# Designing a nanobody against ferrous iron transport protein A

The target is ferrous iron transport protein A from Ignavibacteria, or possibly one domain of it. Its binding site consists mainly of strands and adjoining loops, where hydrophobic side chains lie among charged ones.

Target sequence: MTKKNVKHKLKSETLDTVKKGMKVIIATLPDGIEKAQLIRLGITKGSVVLCLERLPGGTIVLKRNRQEIAIGYPLAKKIKFSPDDNA

Starting nanobody: EVQLLESGGGEVQPGGSLRLSCAASGFTFSDYMMSWYRQAPGKQREWVSVILTNGQTLYAESVKGRFTISRDNAKNTLYLQMSSLRAEDTAVYYCAKTDVTGGYYPTDYWGQGTLVTVKP

The predicted pose of the binder on its target:
């Protein structure tokens, strides 16, 4: 995955910008109840996920291991990732 | 090889109902999320609905409340129950399988489509 129009340094983006086919590493989760919900779904800092589909309205379907996880736009905006350059 | 065969399309009046089927073969059906897309004349193909392997369903806003996606894993068949049909639902409907070949890029496999025409 290429960088978003910035210098050659890695950039941190939120999951609402992830596109189909991107494999990314979860970097930052929101605090509180949303963090607990994500952890229950198996999403933690360092998780490697693949975007299976970016749906209209901003919902992202991710693959982690053998599970699909749908994340709506409001929550996706609060989760930061980095590209998985070592895939 | 992966095969997806849609059926059940036809002509209906506004407000009518149709049930589309997609017969799947060549893969372990229950292991994959399955989707419906549609393409109206002169327009780009658009997503309609998806059913995940855990049974969760999602819909495009334009069809929510009117369409129901379902699957029968024992019959390797995907369904789309359409009700309260409108003229803007006129399109060729495709079922799709998303495959993660090589672990990097999801690849869609498509059926040949089935035509739904909503007439005045």
């Amino acid at each position: 995955m290429t960088k978003k129009n910035v210098k050659h340094k890695l950039k941190s983006e939120t999951l609402d910008t992830v596109k189909k086919g991107m494999k990314v590493i979860i970097a930052t989760l929101p605090d509180g109840i949303e963090k607990a919900q994500l952890i229950r779904l198996g999403i933690t800092k360092g998780s490697v996920v693949l975007c299976l589909e970016r749906l209209p309205g901003g919902t992202i379907v991710l693959k982690r291991n053998r599970q699909e996880i749908a994340i709506g736009y409001p929550l996706a905006k609060k989760i930061k990732f980095s590209p998985d350059d070592n895939a | 090889e992966v095969q997806l065969l849609e059926s059940g399309g036809g002509e209906v009046q506004p407000g009518g109902s149709l049930r589309l089927s997609c017969a799947a073969s060549g893969f372990t059906f229950s292991d994959y999320m399955m989707s419906w897309y549609r393409q109206a004349p002169g327009k780009q193909r658009e997503w309609v609905s998806v059913i995940l392997t855990n049974g969760q369903t999602l819909y495009a806003e334009s069809v929510k409340g009117r369409f129901t996606i379902s699957r029968d894993n024992a019959k390797n068949t995907l369904y789309l129950q359409m009700s309260s049909l409108r003229a803007e639902d006129t399109a060729v409907y495709y079922c799709a399988k998303t495959d993660v070949t090589g672990g990097y890029y999801p690849t869609d496999y498509w059926g040949q489509g089935t035509l739904v025409t909503v007439k005045p």

Numbering is sequential along each chain and follows no antibody scheme. Every complex here is a computed model, and every outcome is a prediction drawn from such models rather than a measurement.

At the start, all three of the binder's recognition loops (CDRs) meet the target. Met33 in CDR1 rests on target Leu52 and Glu68, and Leu52 and Thr53 in CDR2 also contact that glutamate. In CDR3, Val100, Tyr105 and Pro106 together cover target Lys20, Gly21, Leu50 and Leu52, while Asp108 pairs with that lysine. Framework Trp47 lies against target Leu55 and Pro56.

Each candidate carries replacements in the binder and is compared with the parent, the best design so far. Only an improvement changes the parent.

1. With tryptophan in place of Asp31 and leucine in place of Met33, both in CDR1, predicted affinity is lower. Asp31 has no stable contact in the parent, whereas Met33 sits against target Leu52 and Glu68. The candidate cannot be placed reliably on the target, so neither replacement can be singled out.

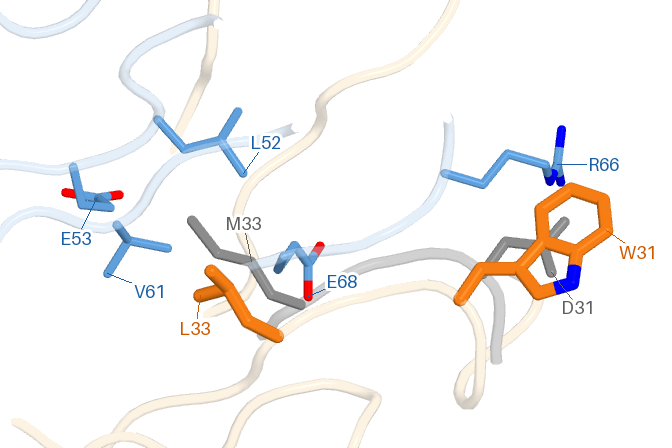
Tryptophan in place of Asp31 and leucine in place of Met33, with old side chains gray, new ones orange, and target Leu52, Glu53, Val61, Arg66 and Glu68 blue. In every panel, a dashed line is a polar contact in that particular model; the text counts only contacts that most of the models share.

2. Asparagine in place of Thr53 in CDR2 and serine in place of Asp108 in CDR3 give a far better predicted binder, which becomes the parent. Asn53 keeps the packing and backbone hydrogen bond to target Glu68, while its side chain bonds to the backbone of target Arg66. Ser108 trades the salt bridge with target Lys20 for a hydrogen bond and removes a negative charge near target Glu53. The new backbone contact, reduced repulsion or both could account for the gain.

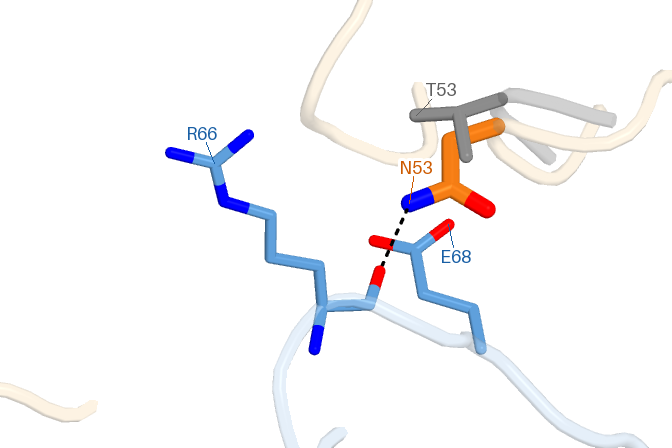
Asparagine in place of Thr53, beside target Arg66 and Glu68.

3. Asparagine in place of Asp31 is expected to reduce affinity. In the new parent, the backbone of this CDR1 residue hydrogen-bonds to target Lys63, but Asn31 only grazes target Lys63 and Glu68. The negative charge may help hold the lysine close.

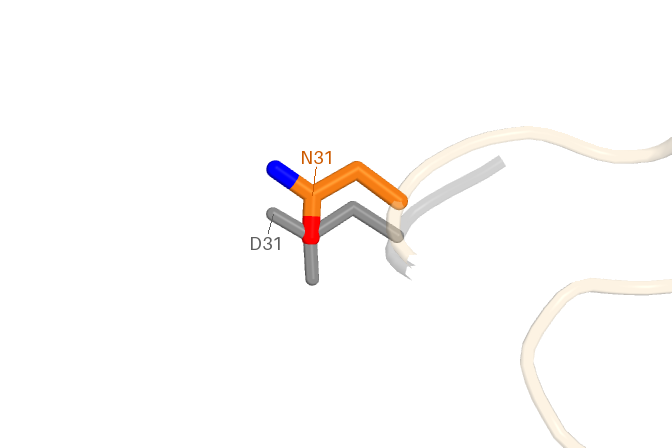
Asparagine in place of Asp31, with no target residue near enough to draw.

4. Predicted affinity decreases with leucine in place of Asn54 in CDR2 and leucine in place of Thr107 in CDR3. Asn54 hardly reaches target Glu68, whereas Leu54 settles against target Gln67. Leu107, however, loses the hydrogen bond from threonine's backbone to target Lys20. That loss may outweigh the added packing, though the two effects cannot be separated.

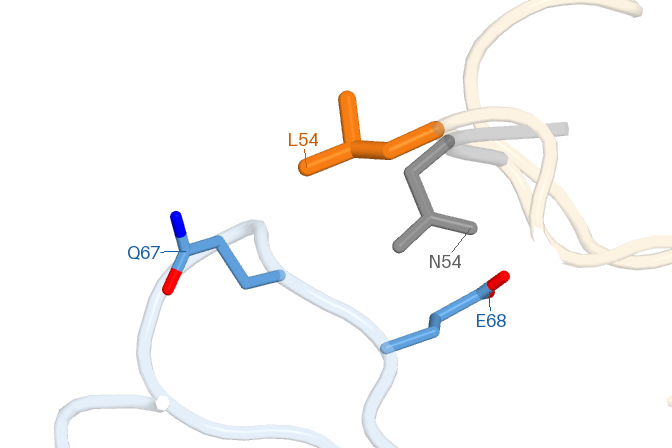
Leucine in place of Asn54, beside target Gln67 and Glu68.

5. With aspartate in place of Met33, the nanobody is far less likely to bind, by the model. Methionine now nestles among target Leu52, Glu53, Val61 and Glu68. No dependable pose emerges for the candidate, plausibly because aspartate removes hydrophobic surface and puts a negative charge near the glutamates.

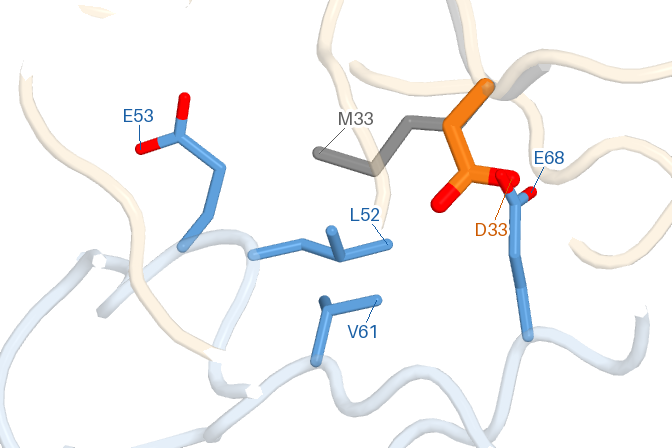
Aspartate in place of Met33, overlaid on the parent's pose with target Leu52, Glu53, Val61 and Glu68.

6. Tyrosine in place of Thr98, at the base of CDR3, makes a much poorer predicted binder. Threonine hydrogen-bonds to target Glu53, and with tyrosine the model finds no convincing complex. Tyrosine also has a hydroxyl, but its ring is probably too bulky to present it in the same spot.

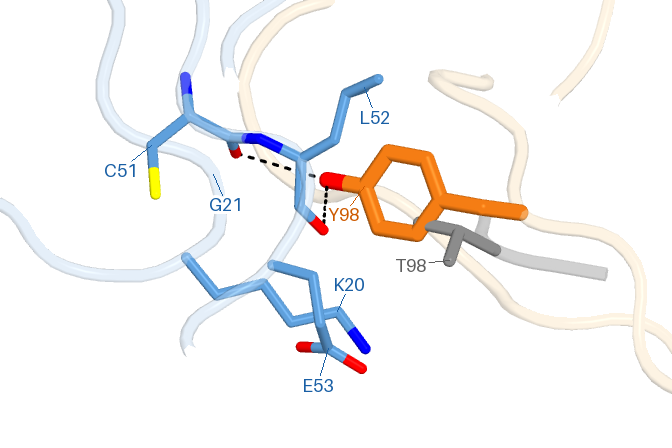
Tyrosine in place of Thr98, near target Lys20, Gly21, Cys51, Leu52 and Glu53.

7. With aspartate in place of Thr98, predicted affinity is much lower. The pose is again uncertain, although this side chain is small. Aspartate normally cannot donate a hydrogen bond and would repel target Glu53, so the position appears to need a compact donor.

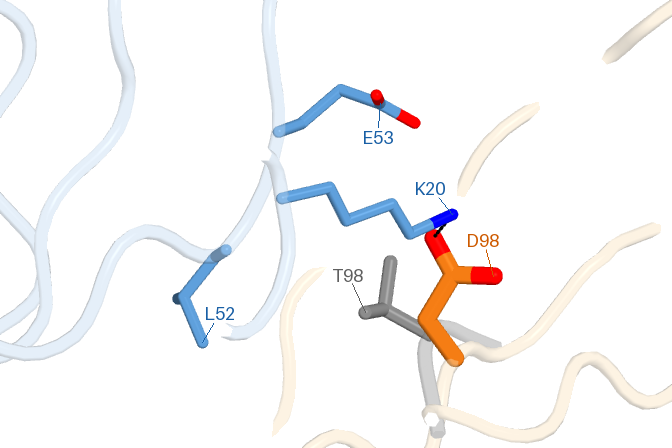
Aspartate in place of Thr98, near target Lys20, Leu52 and Glu53.

8. Aspartate in place of Thr101 in CDR3 increases predicted affinity and is carried forward. Neither residue contacts the target consistently, so direct contacts do not explain the result. Elsewhere, binder Tyr37 gains a hydrogen bond to target Glu53, and binder Leu52 reaches target Ile69 and Ala70. Other contacts lapse, including the bond from binder Asp31 to target Lys63.

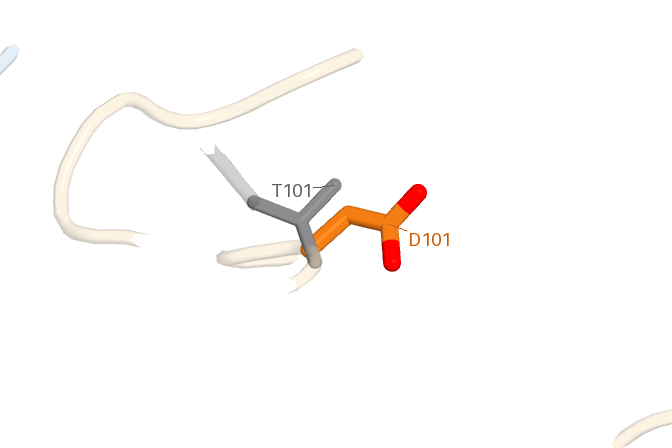
Aspartate in place of Thr101, with the earlier binder overlaid on the candidate's pose and no target residue near enough to draw.

9. Arginine in place of Tyr105 yields a poorer predicted binder. The CDR3 tyrosine lies against target Lys20 and Gly21, while arginine finds no lasting partner. A flat ring probably suits this loop better than a flexible, positive side chain beside a lysine.

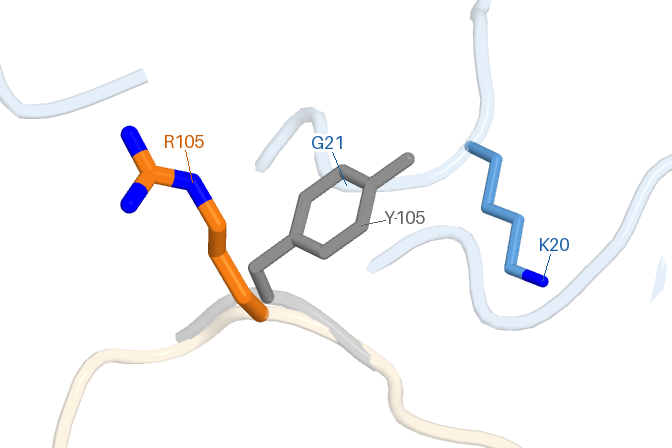
Arginine in place of Tyr105, with target Lys20 and Gly21.

10. Arginine in place of Asn53 is expected to reduce affinity sharply. The parent's asparagine hydrogen-bonds with target Arg66 and Glu68, whereas the candidate has no trustworthy pose. Arginine may be too long for this close approach, and target Arg66 could repel it.

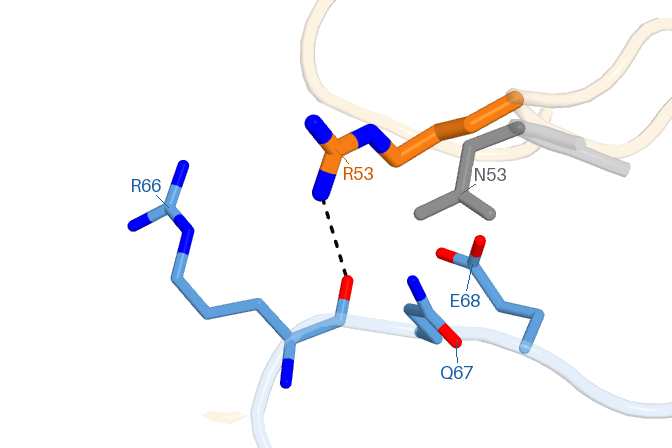
Arginine in place of Asn53, with target Arg66, Gln67 and Glu68.

11. With isoleucine in place of Thr57 in CDR2, predicted affinity is higher, and this candidate becomes the parent. Neither side chain holds a target contact, but neighbouring binder Gln56 now rests on target Ala70 and hydrogen-bonds to its backbone. Isoleucine may act indirectly, by adjusting how the loop sits.

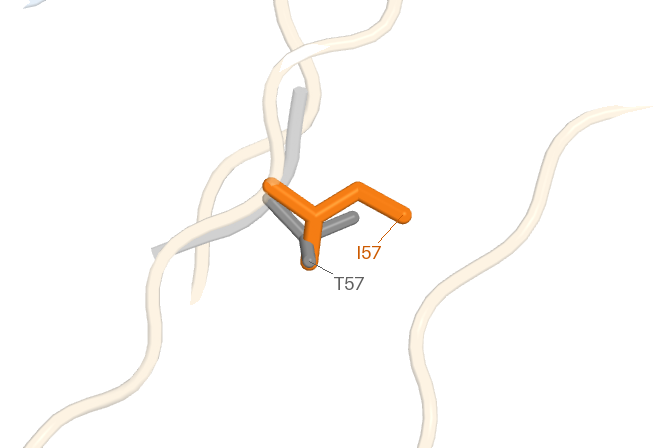
Isoleucine in place of Thr57, with no target residue within drawing range.

12. Predicted affinity decreases greatly with glutamine in place of Pro106 in CDR3. Proline covers target Lys20, Gly21 and Leu52. Glutamine retains only the lysine contact, and binder Tyr105 loses its own hold on that lysine. The rigid proline ring likely supplies both a snug surface and the loop shape its neighbour needs.

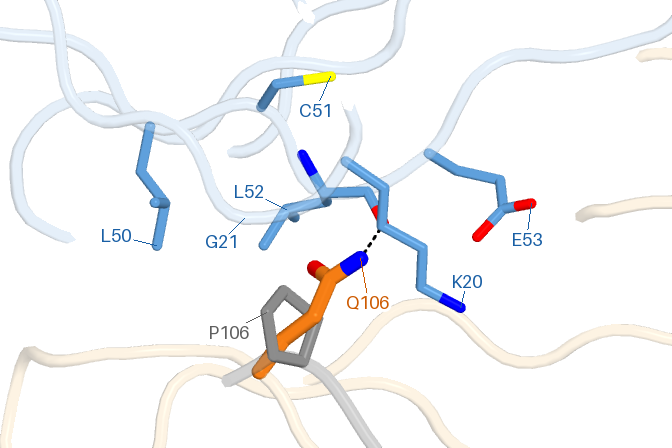
Glutamine in place of Pro106, with target Lys20, Gly21 and Leu50 through Glu53.

13. Arginine in place of Tyr104 leaves predicted affinity essentially unchanged, so the parent stays. The tyrosine has no regular target partner, and arginine merely brushes target Leu50. This CDR3 position seems peripheral, despite lying next to Tyr105.

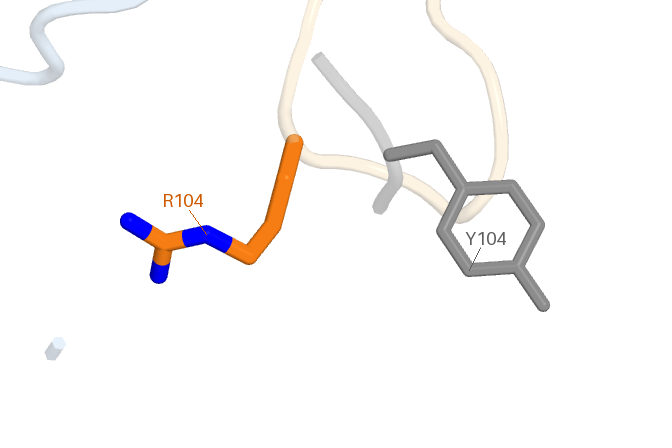
Arginine in place of Tyr104, with no target residue close enough to show.

14. With lysine in place of Val50 in CDR2, the candidate is about as likely to bind, by the model, and is not kept. Valine scarcely meets target Leu55, while lysine lies along both it and target Glu53. Meanwhile, binder Met33 loses its packing against target Leu52 and Glu68, so gains and losses may cancel.

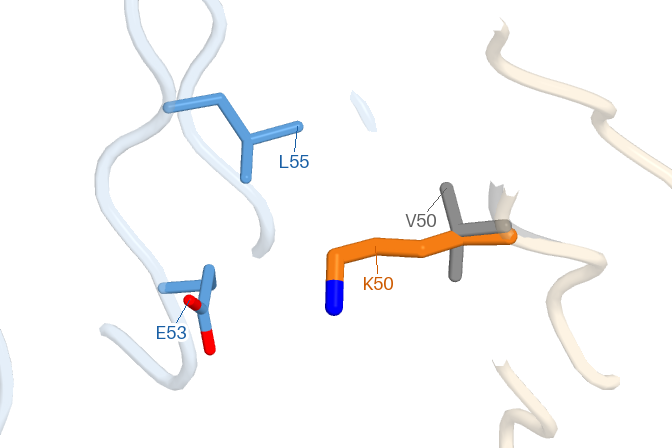
Lysine in place of Val50, beside target Glu53 and Leu55.

15. Serine in place of Asn53 lowers predicted affinity. Serine still hydrogen-bonds to target Glu68, but lacks asparagine's bonds to the backbone of target Arg66 and Glu68. Binder Leu52 and Asn54 lose contacts too. Taken with the arginine result, this suggests that asparagine's length and amide group match the target backbone here.

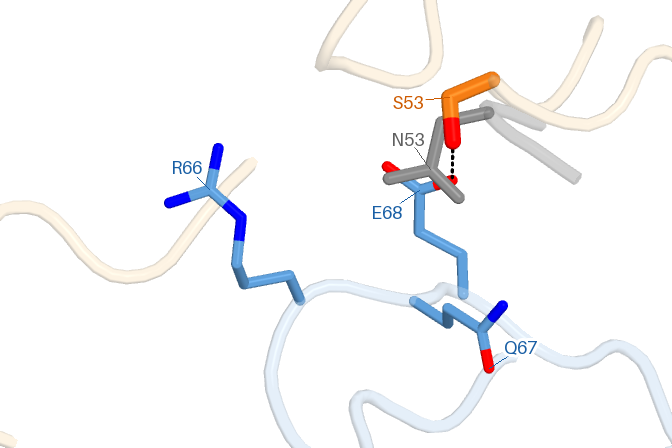
Serine in place of Asn53, with target Arg66, Gln67 and Glu68.

16. Leucine in place of Met33 in CDR1, together with phenylalanine in place of Leu58 in CDR2, makes a far poorer predicted binder. Leu33 keeps the contacts with target Glu68 but loses target Leu52. Phe58 retains target Thr59 and adds target Leu55 and Ala70, so extra contacts do not guarantee improvement. Branched leucine may fit less well than flexible methionine, but it is never tested alone.

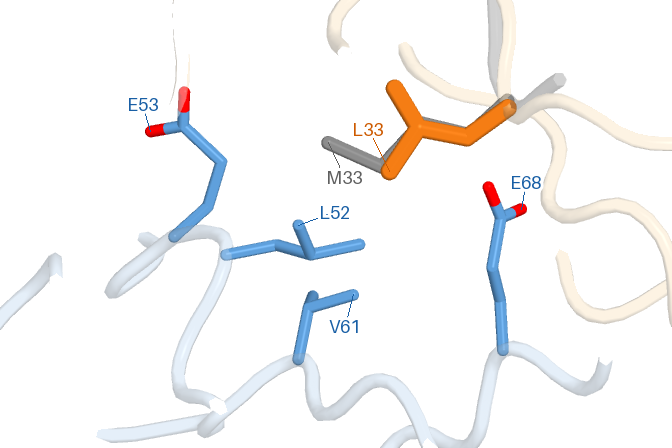
Leucine in place of Met33, among target Leu52, Glu53, Val61 and Glu68.

17. Alanine in place of Tyr32 in CDR1 is expected to reduce affinity. Tyrosine only skims target Lys63 and Glu68, and alanine skims just the latter. Binder Met33, however, shifts its packing from target Glu68 to Glu53, suggesting that the ring helps position it.

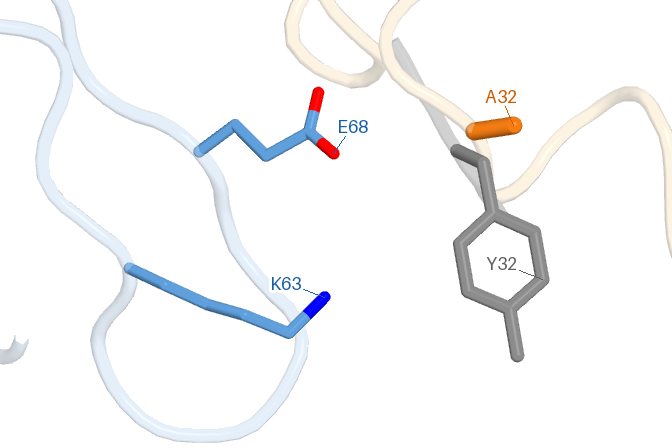
Alanine in place of Tyr32, near target Lys63 and Glu68.

18. With glutamate in place of Met33 in CDR1 and tryptophan in place of Val100 in CDR3, predicted affinity is far lower. In the parent, methionine contacts target Leu52 and Glu68, and valine contacts target Leu50. The candidate has no reliable pose. Charge repulsion would fit the earlier result with Asp33, but tryptophan's bulk could also contribute.

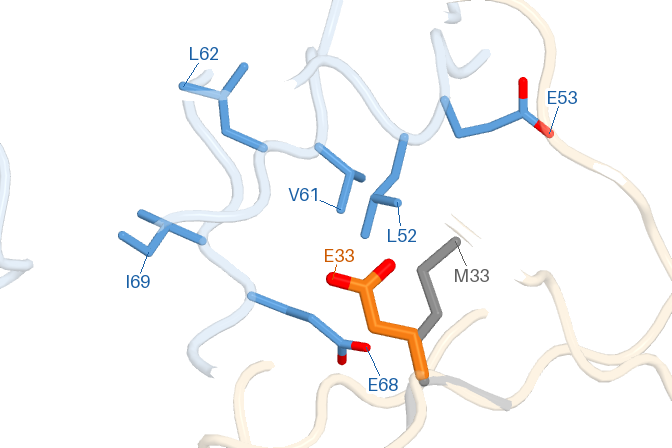
Glutamate in place of Met33, overlaid on the parent's pose with target residues including Leu52, Glu53, Val61 and Glu68.

The best design overall is candidate 11, a far better predicted binder than the start, with a confidently modelled interface. It carries asparagine in place of Thr53, isoleucine in place of Thr57, aspartate in place of Thr101 and serine in place of Asp108.

Final sequence: EVQLLESGGGEVQPGGSLRLSCAASGFTFSDYMMSWYRQAPGKQREWVSVILNNGQILYAESVKGRFTISRDNAKNTLYLQMSSLRAEDTAVYYCAKTDVDGGYYPTSYWGQGTLVTVKP

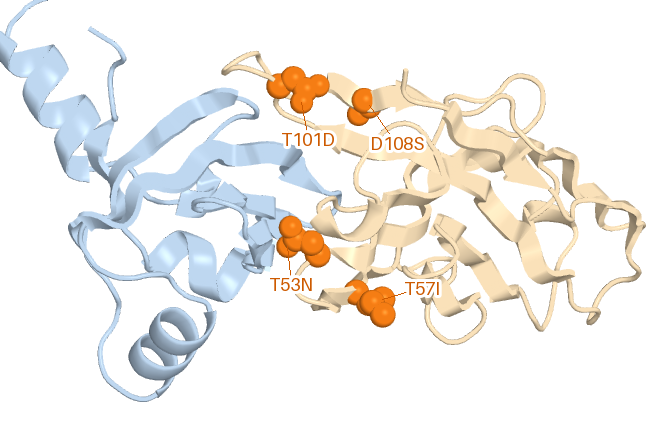
The whole final complex, with the target pale blue, the binder pale orange and side chains that differ from the start shown as orange spheres.

Against this target, the predictions favor close hydrophobic packing combined with hydrogen bonds to the target backbone. For packing, they favor binder Met33 against target Leu52 and Glu68, and the rings of binder Tyr105 and Pro106 over target Lys20 and Gly21. Binder Trp47, Leu52, Leu58 and Val100 complete that surface. For hydrogen bonding, they favor asparagine at binder position 53, which joins Asn54 and Gln56 along the target backbone from Arg66 to Ala70, and a small donor at binder position 98. Binder Tyr32, Ile57 and Asp101 seem to help indirectly, while neutral Ser108 is supported only in combination with Asn53. The predictions argue against acidic side chains at binder positions 33 and 98, large ones at 53 and 98, and giving up the rings at 105 and 106.